The target is a butirosin biosynthesis protein H-like protein from Actinomycetes, possibly a single domain of it: MTGMAVRYVGDGPNCYADALTMVLGPAGPGPAAIEVLTGSPYGLSLHGPDLPIFCPSGWTPEIGIAAALDLLGWTCERTSGSVDEAVARIARATPTDPVVTGPLEMGLLPHHPSLGQAIGTEHYFVVLGLEGDVVRMHDPRGFPYATLPLDSLLAAWQTDAFVYPVEPFITRSRFRRVREVDLATALRDSLPAAVRWLVGPDAASTAERIARIVEDGLTDSQYKYLVEYTVSGGAGRLGDAAVLLAEIGCAGPARVLEHQARLVGALQHPLMAGDRAAAAALWRELAPTYPRLRDELSLVLREGPAVPVPS
The starting binder is a 73-residue minibinder: SQLENDKMFAKSKLHYAVKKFKYLPDMAEDIIELLEEFIEILEELYEEEPDEEIQEVIEEAKALLEEVEEYAQ

The binding site on the target combines helical, strand and loop surfaces. Its helices supply E62, I63, A66, A67 and D70, then R196, W197, D202, S205, T206 and R209, with R294 further along the chain. Strand residues S45 and L46 lie beside loops holding G48, P49, S57, G58 and T60, and two more loops contribute V163 to P165 and V199 to P201. The surface is therefore part greasy, part polar, and marked by several arginines.

The binder meets it with two helices and the loop between them. In the starting model, helix 1 placed D6 in a salt bridge with target R196, F9 against R196 and W197, H15 beside Y164 and P165, and Y16 over S45, S57 and G58. Y23 covered G48 and P49. In the loop and helix 2, D26 and D30 paired with R209, while E37 and I41 lay along V199. All structures and binding outcomes here are computed estimates, and only experiments could confirm them.

Trial 1 combined two mutations, F to H at position 9 and E to Y at position 33. On helix 1, F9 rested on the target's R196 and W197; on helix 2, E33 sat against P201. The pair came out behind the starting design in the prediction, so the running best did not change. The model gave no reliable placement for either new side chain. Histidine is more polar than phenylalanine and may suit the W197 surface less well, but the two changes cannot be separated.

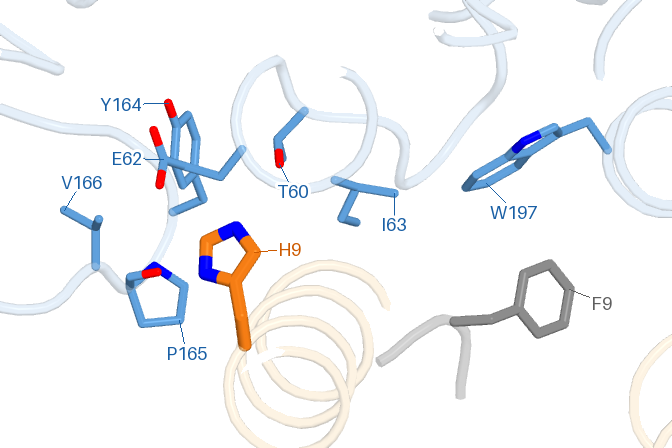
F to H at position 9, laid onto the earlier pose, with the old side chain gray, the new one orange and target residues including I63, Y164, P165 and W197 blue. Dashes in these pictures mark polar contacts in a single prediction; the description keeps to bonds found in a majority of the models.

Trial 2 also carried two mutations: F to S at position 9 and K to G at position 20. F9 made the contacts just described, and K20, further along helix 1, hydrogen-bonded to the backbone of target L46 and G48. The double mutant was predicted to bind worse, and the starting design stayed in place. Its contacts could not be read with confidence. Both replacements remove most of a side chain, so lost contact area is a likely cause, though the share owed to each is unknown.

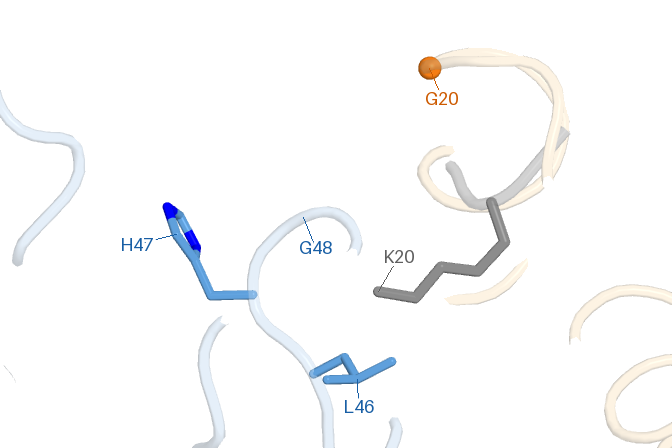
K to G at position 20, laid onto the earlier pose, with target residues L46, H47 and G48.

Trial 3 was a single mutation, K to R at position 19. This helix 1 lysine made only marginal contact with the target's V163. The modelled interaction got weaker, and the mutation was dropped. The new arginine had no dependable position in the model. Since both residues are positively charged and the original contact was so small, the contacts do not explain the loss.

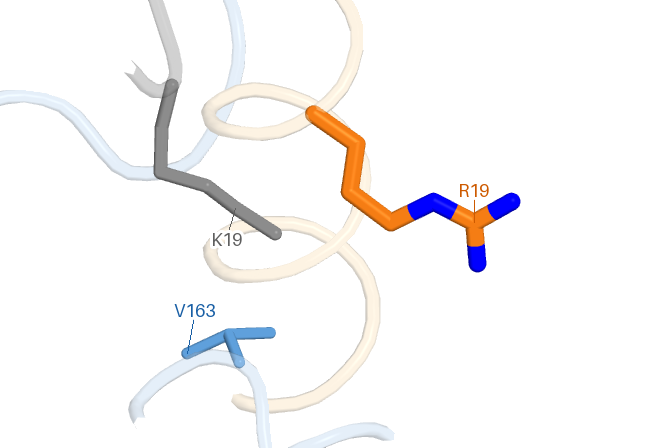
K to R at position 19, laid onto the earlier pose, with target residue V163.

Trial 4 changed D to N at position 6, near the start of helix 1, where the aspartate formed a salt bridge with target R196. The result was a large predicted gain, and the mutant became the running best. N6 itself kept no lasting contact with the target. Elsewhere, K20 exchanged its hydrogen bonds to the L46 and G48 backbone for a salt bridge with D202, L24 settled against P49, and M27 reached S205, while F9 lost its contact with R196. The new charge pair at K20 may offset the one given up at position 6, but the contacts do not fully account for so large a gain.

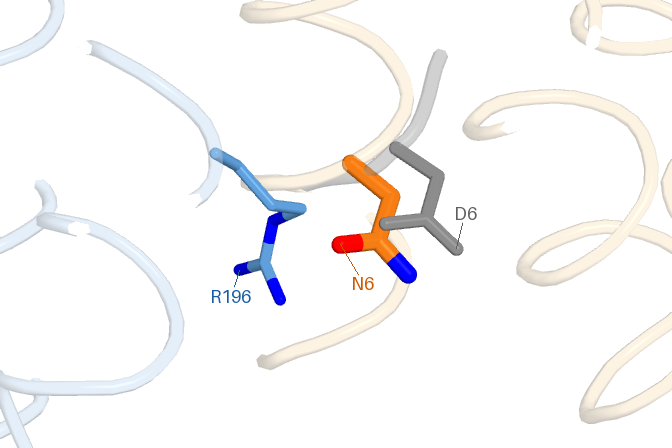
D to N at position 6, with target residue R196.

Trial 5 took that design and changed H to F at position 15. On helix 1, H15 hydrogen-bonded to the backbone of target V163 and lay against Y164 and P165. The mutant came out ahead in the prediction and was carried forward. F15 gave up the hydrogen bond but kept its place on Y164 and P165. D30 gained contact with S205, while Y16 lost a hydrogen bond to the L46 backbone. A nonpolar aromatic ring probably suits the tyrosine and proline surface better than histidine does.

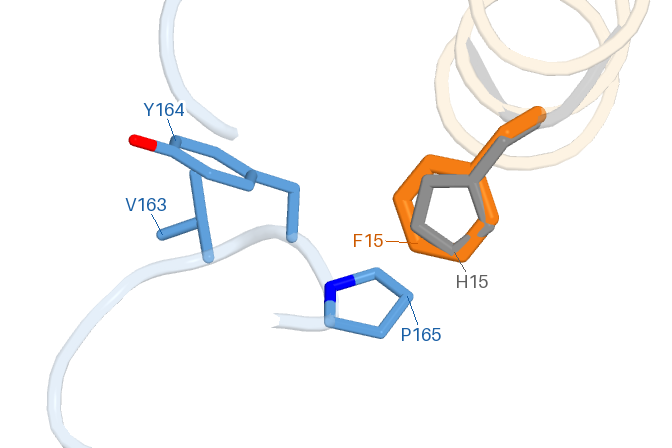
H to F at position 15, with target residues V163, Y164 and P165.

Trial 6 turned to the next residue, with Y to S at position 16. The tyrosine, in the middle of helix 1, covered the target's S45, S57 and G58. Predicted binding fell sharply, and the running best stood. No trustworthy arrangement of S16 emerged. Serine is far smaller and has no ring, so it probably leaves much of this surface uncovered.

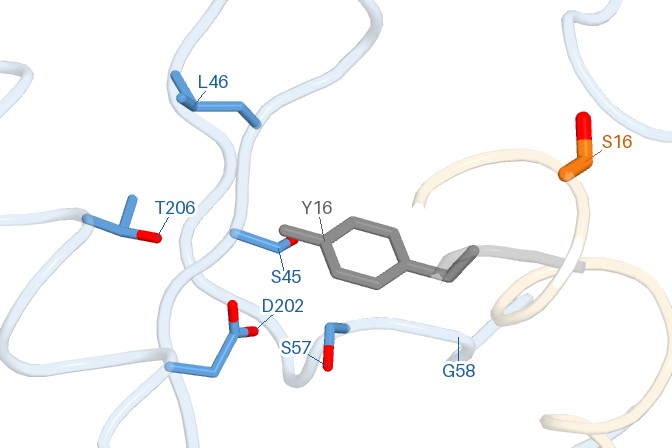
Y to S at position 16, laid onto the earlier pose, with target residues including S45, L46, S57 and G58.

Trial 7 tested the same position with a larger, greasy side chain: Y to L at position 16, replacing the same contacts with S45, S57 and G58. Again there was a large predicted loss, and the mutation was not kept. The model did not settle on a credible pose for L16. Leucine restores some bulk but neither the aromatic ring nor the hydroxyl, which suggests that greasiness alone is not enough beside these polar and glycine residues.

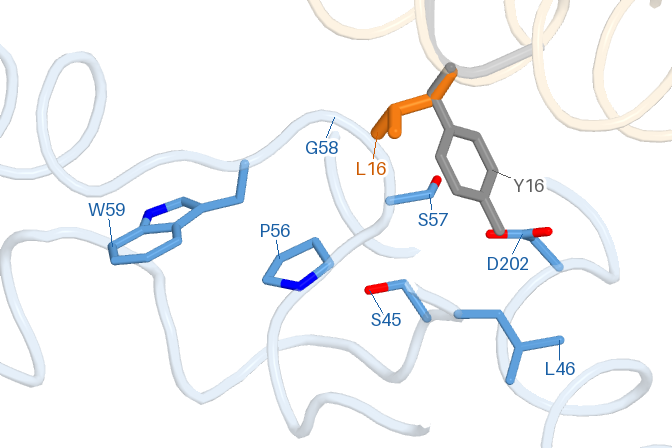
Y to L at position 16, laid onto the earlier pose, with target residues including S45, S57, G58 and W59.

Trial 8 returned to position 9 with one mutation, F to I. In the running best, F9 lay against target R196 and W197. The isoleucine mutant was predicted to bind far worse and was set aside. The contacts of I9 could not be assigned with confidence. Isoleucine is hydrophobic but not aromatic, so the loss of a flat ring beside the tryptophan and arginine is a reasonable inference.

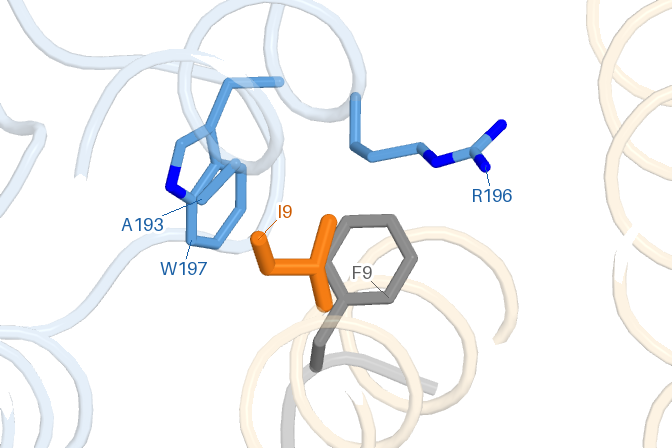
F to I at position 9, with target residues A193, R196 and W197.

Trial 9 paired that mutation, F to I at position 9, with Y to N at position 23. Y23, near the end of helix 1, covered the target's G48 and P49. The double mutant fell far behind in the prediction, leaving the running best as it was. Neither new residue was placed reliably. The isoleucine had already brought a large loss by itself, so this trial cannot show how much the smaller, polar asparagine contributed.

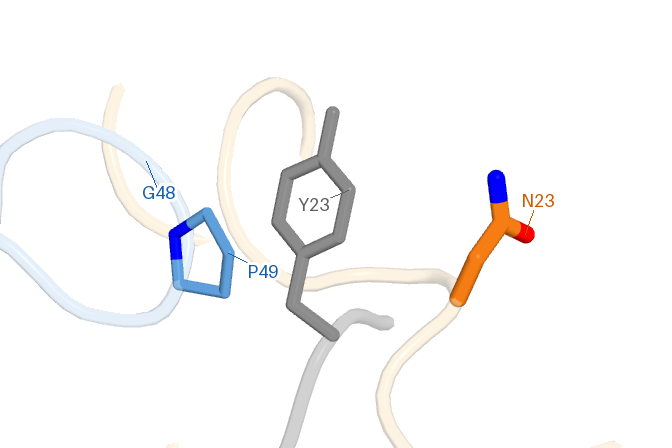
Y to N at position 23, with target residues G48 and P49.

Trial 10 moved to helix 2, with L to T at position 45. The leucine only grazed target R196. The mutant was predicted to bind worse and was not adopted. T45 held no steady contact with the target, and S12, over on helix 1, lost its contact with G58. Threonine is shorter and more polar than leucine, which may cost what little cover the arginine had.

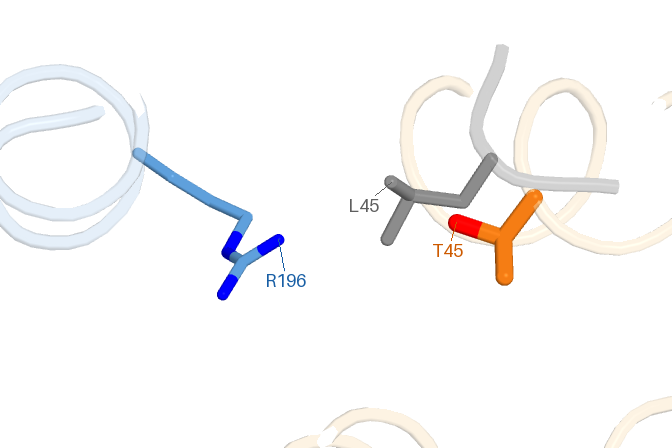
L to T at position 45, with target residue R196.

Trial 11 kept position 45 nonpolar, with L to V. The residue replaced was the same leucine at the edge of R196. This time the predicted loss was large, and the running best remained. V45 made no lasting contact either, and E37 lost a salt bridge with the target's R294. Valine's shorter reach may explain the missing contact, but not why it fared worse than threonine.

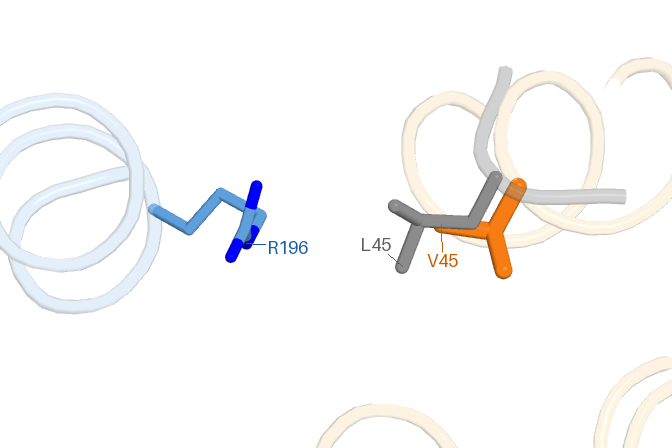
L to V at position 45, with target residue R196.

Trial 12 changed E to V at position 37, also on helix 2. This glutamate touched V199, hydrogen-bonded to the backbone of G200 and formed a salt bridge with R294, all on the target. The modelled interaction became much weaker, and the mutation was rejected. V37 had no dependable pose. Valine carries no charge and cannot replace the salt bridge with the arginine, which probably matters here.

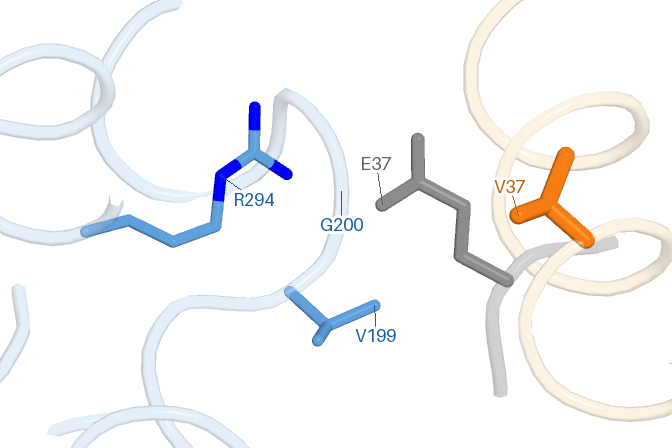
E to V at position 37, laid onto the earlier pose, with target residues V199, G200 and R294.

Trial 13 put a longer nonpolar side chain in the same place, E to M at position 37, with the same three contacts at stake. It too brought a large predicted loss, and the glutamate was retained. The modelled position of M37 was again uncertain. Methionine is closer to glutamate in length but is also uncharged, so the missing negative charge is the likelier common cause.

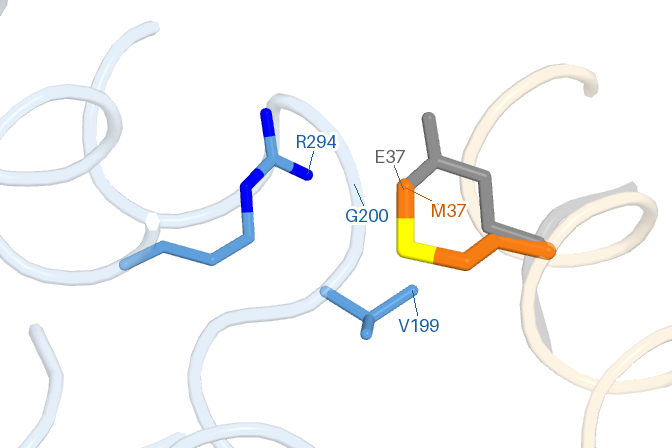
E to M at position 37, laid onto the earlier pose, with target residues V199, G200 and R294.

Trial 14 joined two helix 1 mutations, N to L at position 5 and K to S at position 13. N5 had only slight contact with target A66, A67 and D70, while K13 hydrogen-bonded to S57, at both its side chain and its backbone. The pair gave a predicted gain and became the running best. L5 now sat firmly against A66, A67 and D70, whereas S13 made only faint contact with S57, G58 and W197, and S12 lost its contact with G58. Leucine's greasy side chain matches the two alanines, a plausible source of the gain, but neither mutation was tested alone.

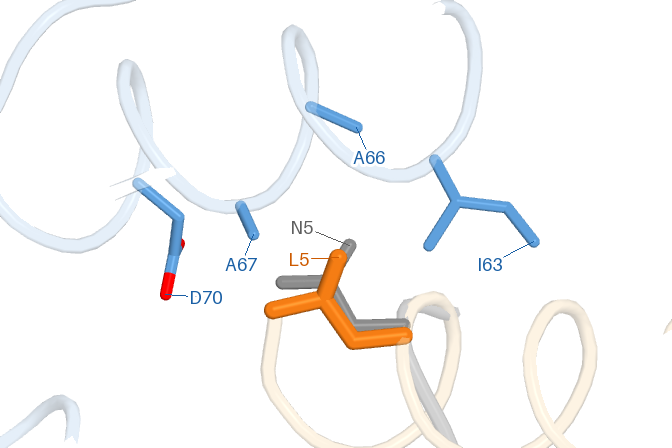
N to L at position 5, with target residues I63, A66, A67 and D70.

Trial 15 revisited position 16 with Y to H. In the running best, Y16 covered S45, S57 and G58 and hydrogen-bonded to S57 and to the backbone of L46. The prediction scarcely moved, and the tyrosine was kept. H16 still touched S57 and G58 but lost S45 and both hydrogen bonds, and L24 came away from P49. Histidine is also a polar aromatic residue, which may be why it was tolerated where serine and leucine were not.

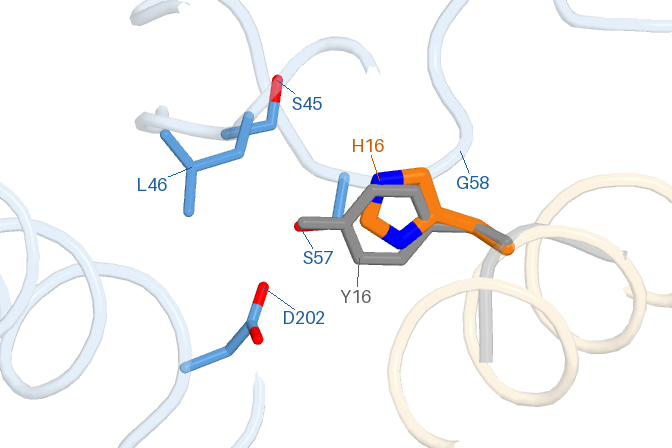
Y to H at position 16, with target residues S45, L46, S57, G58 and D202.

Trial 16 changed K to Q at position 20, where the lysine held a salt bridge with target D202 and a hydrogen bond to T206. The mutant came out behind in the prediction, so the lysine stayed. Q20 made only light contact with L46 and G48. D30 gained a hydrogen bond to S205, but L24 lost P49, E37 lost G200 and I41 lost V199. Glutamine is neutral and cannot form the salt bridge with the aspartate, a likely part of the loss.

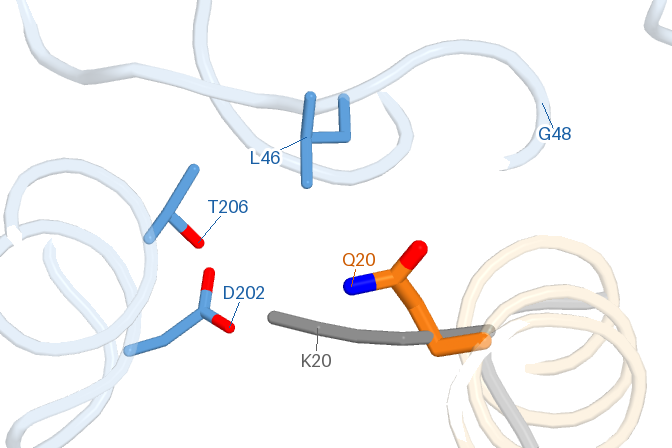
K to Q at position 20, with target residues L46, G48, D202 and T206.

The overall best is the design from trial 14, with L5, N6, S13 and F15, and it is predicted to bind far better than the starting design: SQLELNKMFAKSSLFYAVKKFKYLPDMAEDIIELLEEFIEILEELYEEEPDEEIQEVIEEAKALLEEVEEYAQ

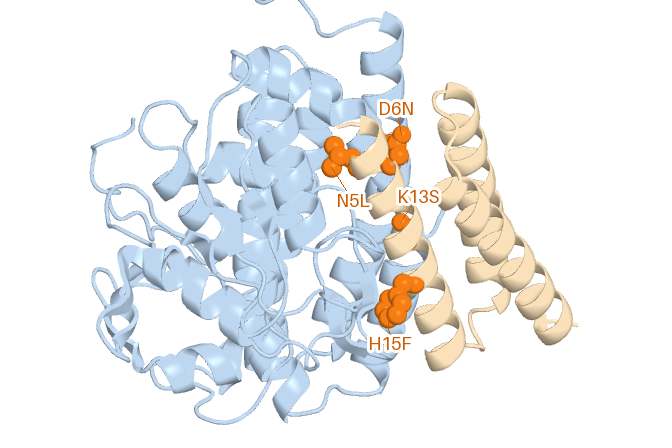
The whole final complex, with the target pale blue, the binder pale orange and the side chains that differ from the start shown as orange spheres.

For this target, the predictions favor a helix 1 that offers aromatic side chains to the loops and to the surface around W197. Position 9 appears to need phenylalanine: isoleucine failed alone, while histidine and serine failed only in company with other mutations. Position 15 favors phenylalanine over histidine against Y164 and P165. Position 16 wants a polar aromatic residue, tyrosine or perhaps histidine, and neither serine nor leucine. A leucine at position 5 suits A66 and A67, though its benefit was never separated from that of serine at 13.

Charge matters at particular points. Lysine at 20 is favored opposite D202, and glutamate at 37 opposite R294, where uncharged replacements did poorly. Yet a salt bridge is not always worth keeping, since asparagine at 6 was predicted to be much better than the aspartate that paired with R196. On helix 2, leucine at 45 is preferred to threonine or valine despite its small contact. Y23 over G48 and P49, and D26 beside R209, also belong to the modelled interface, but their own worth remains untested. What to avoid, on these predictions, is trimming the aromatic residues of helix 1 or neutralizing K20 or E37.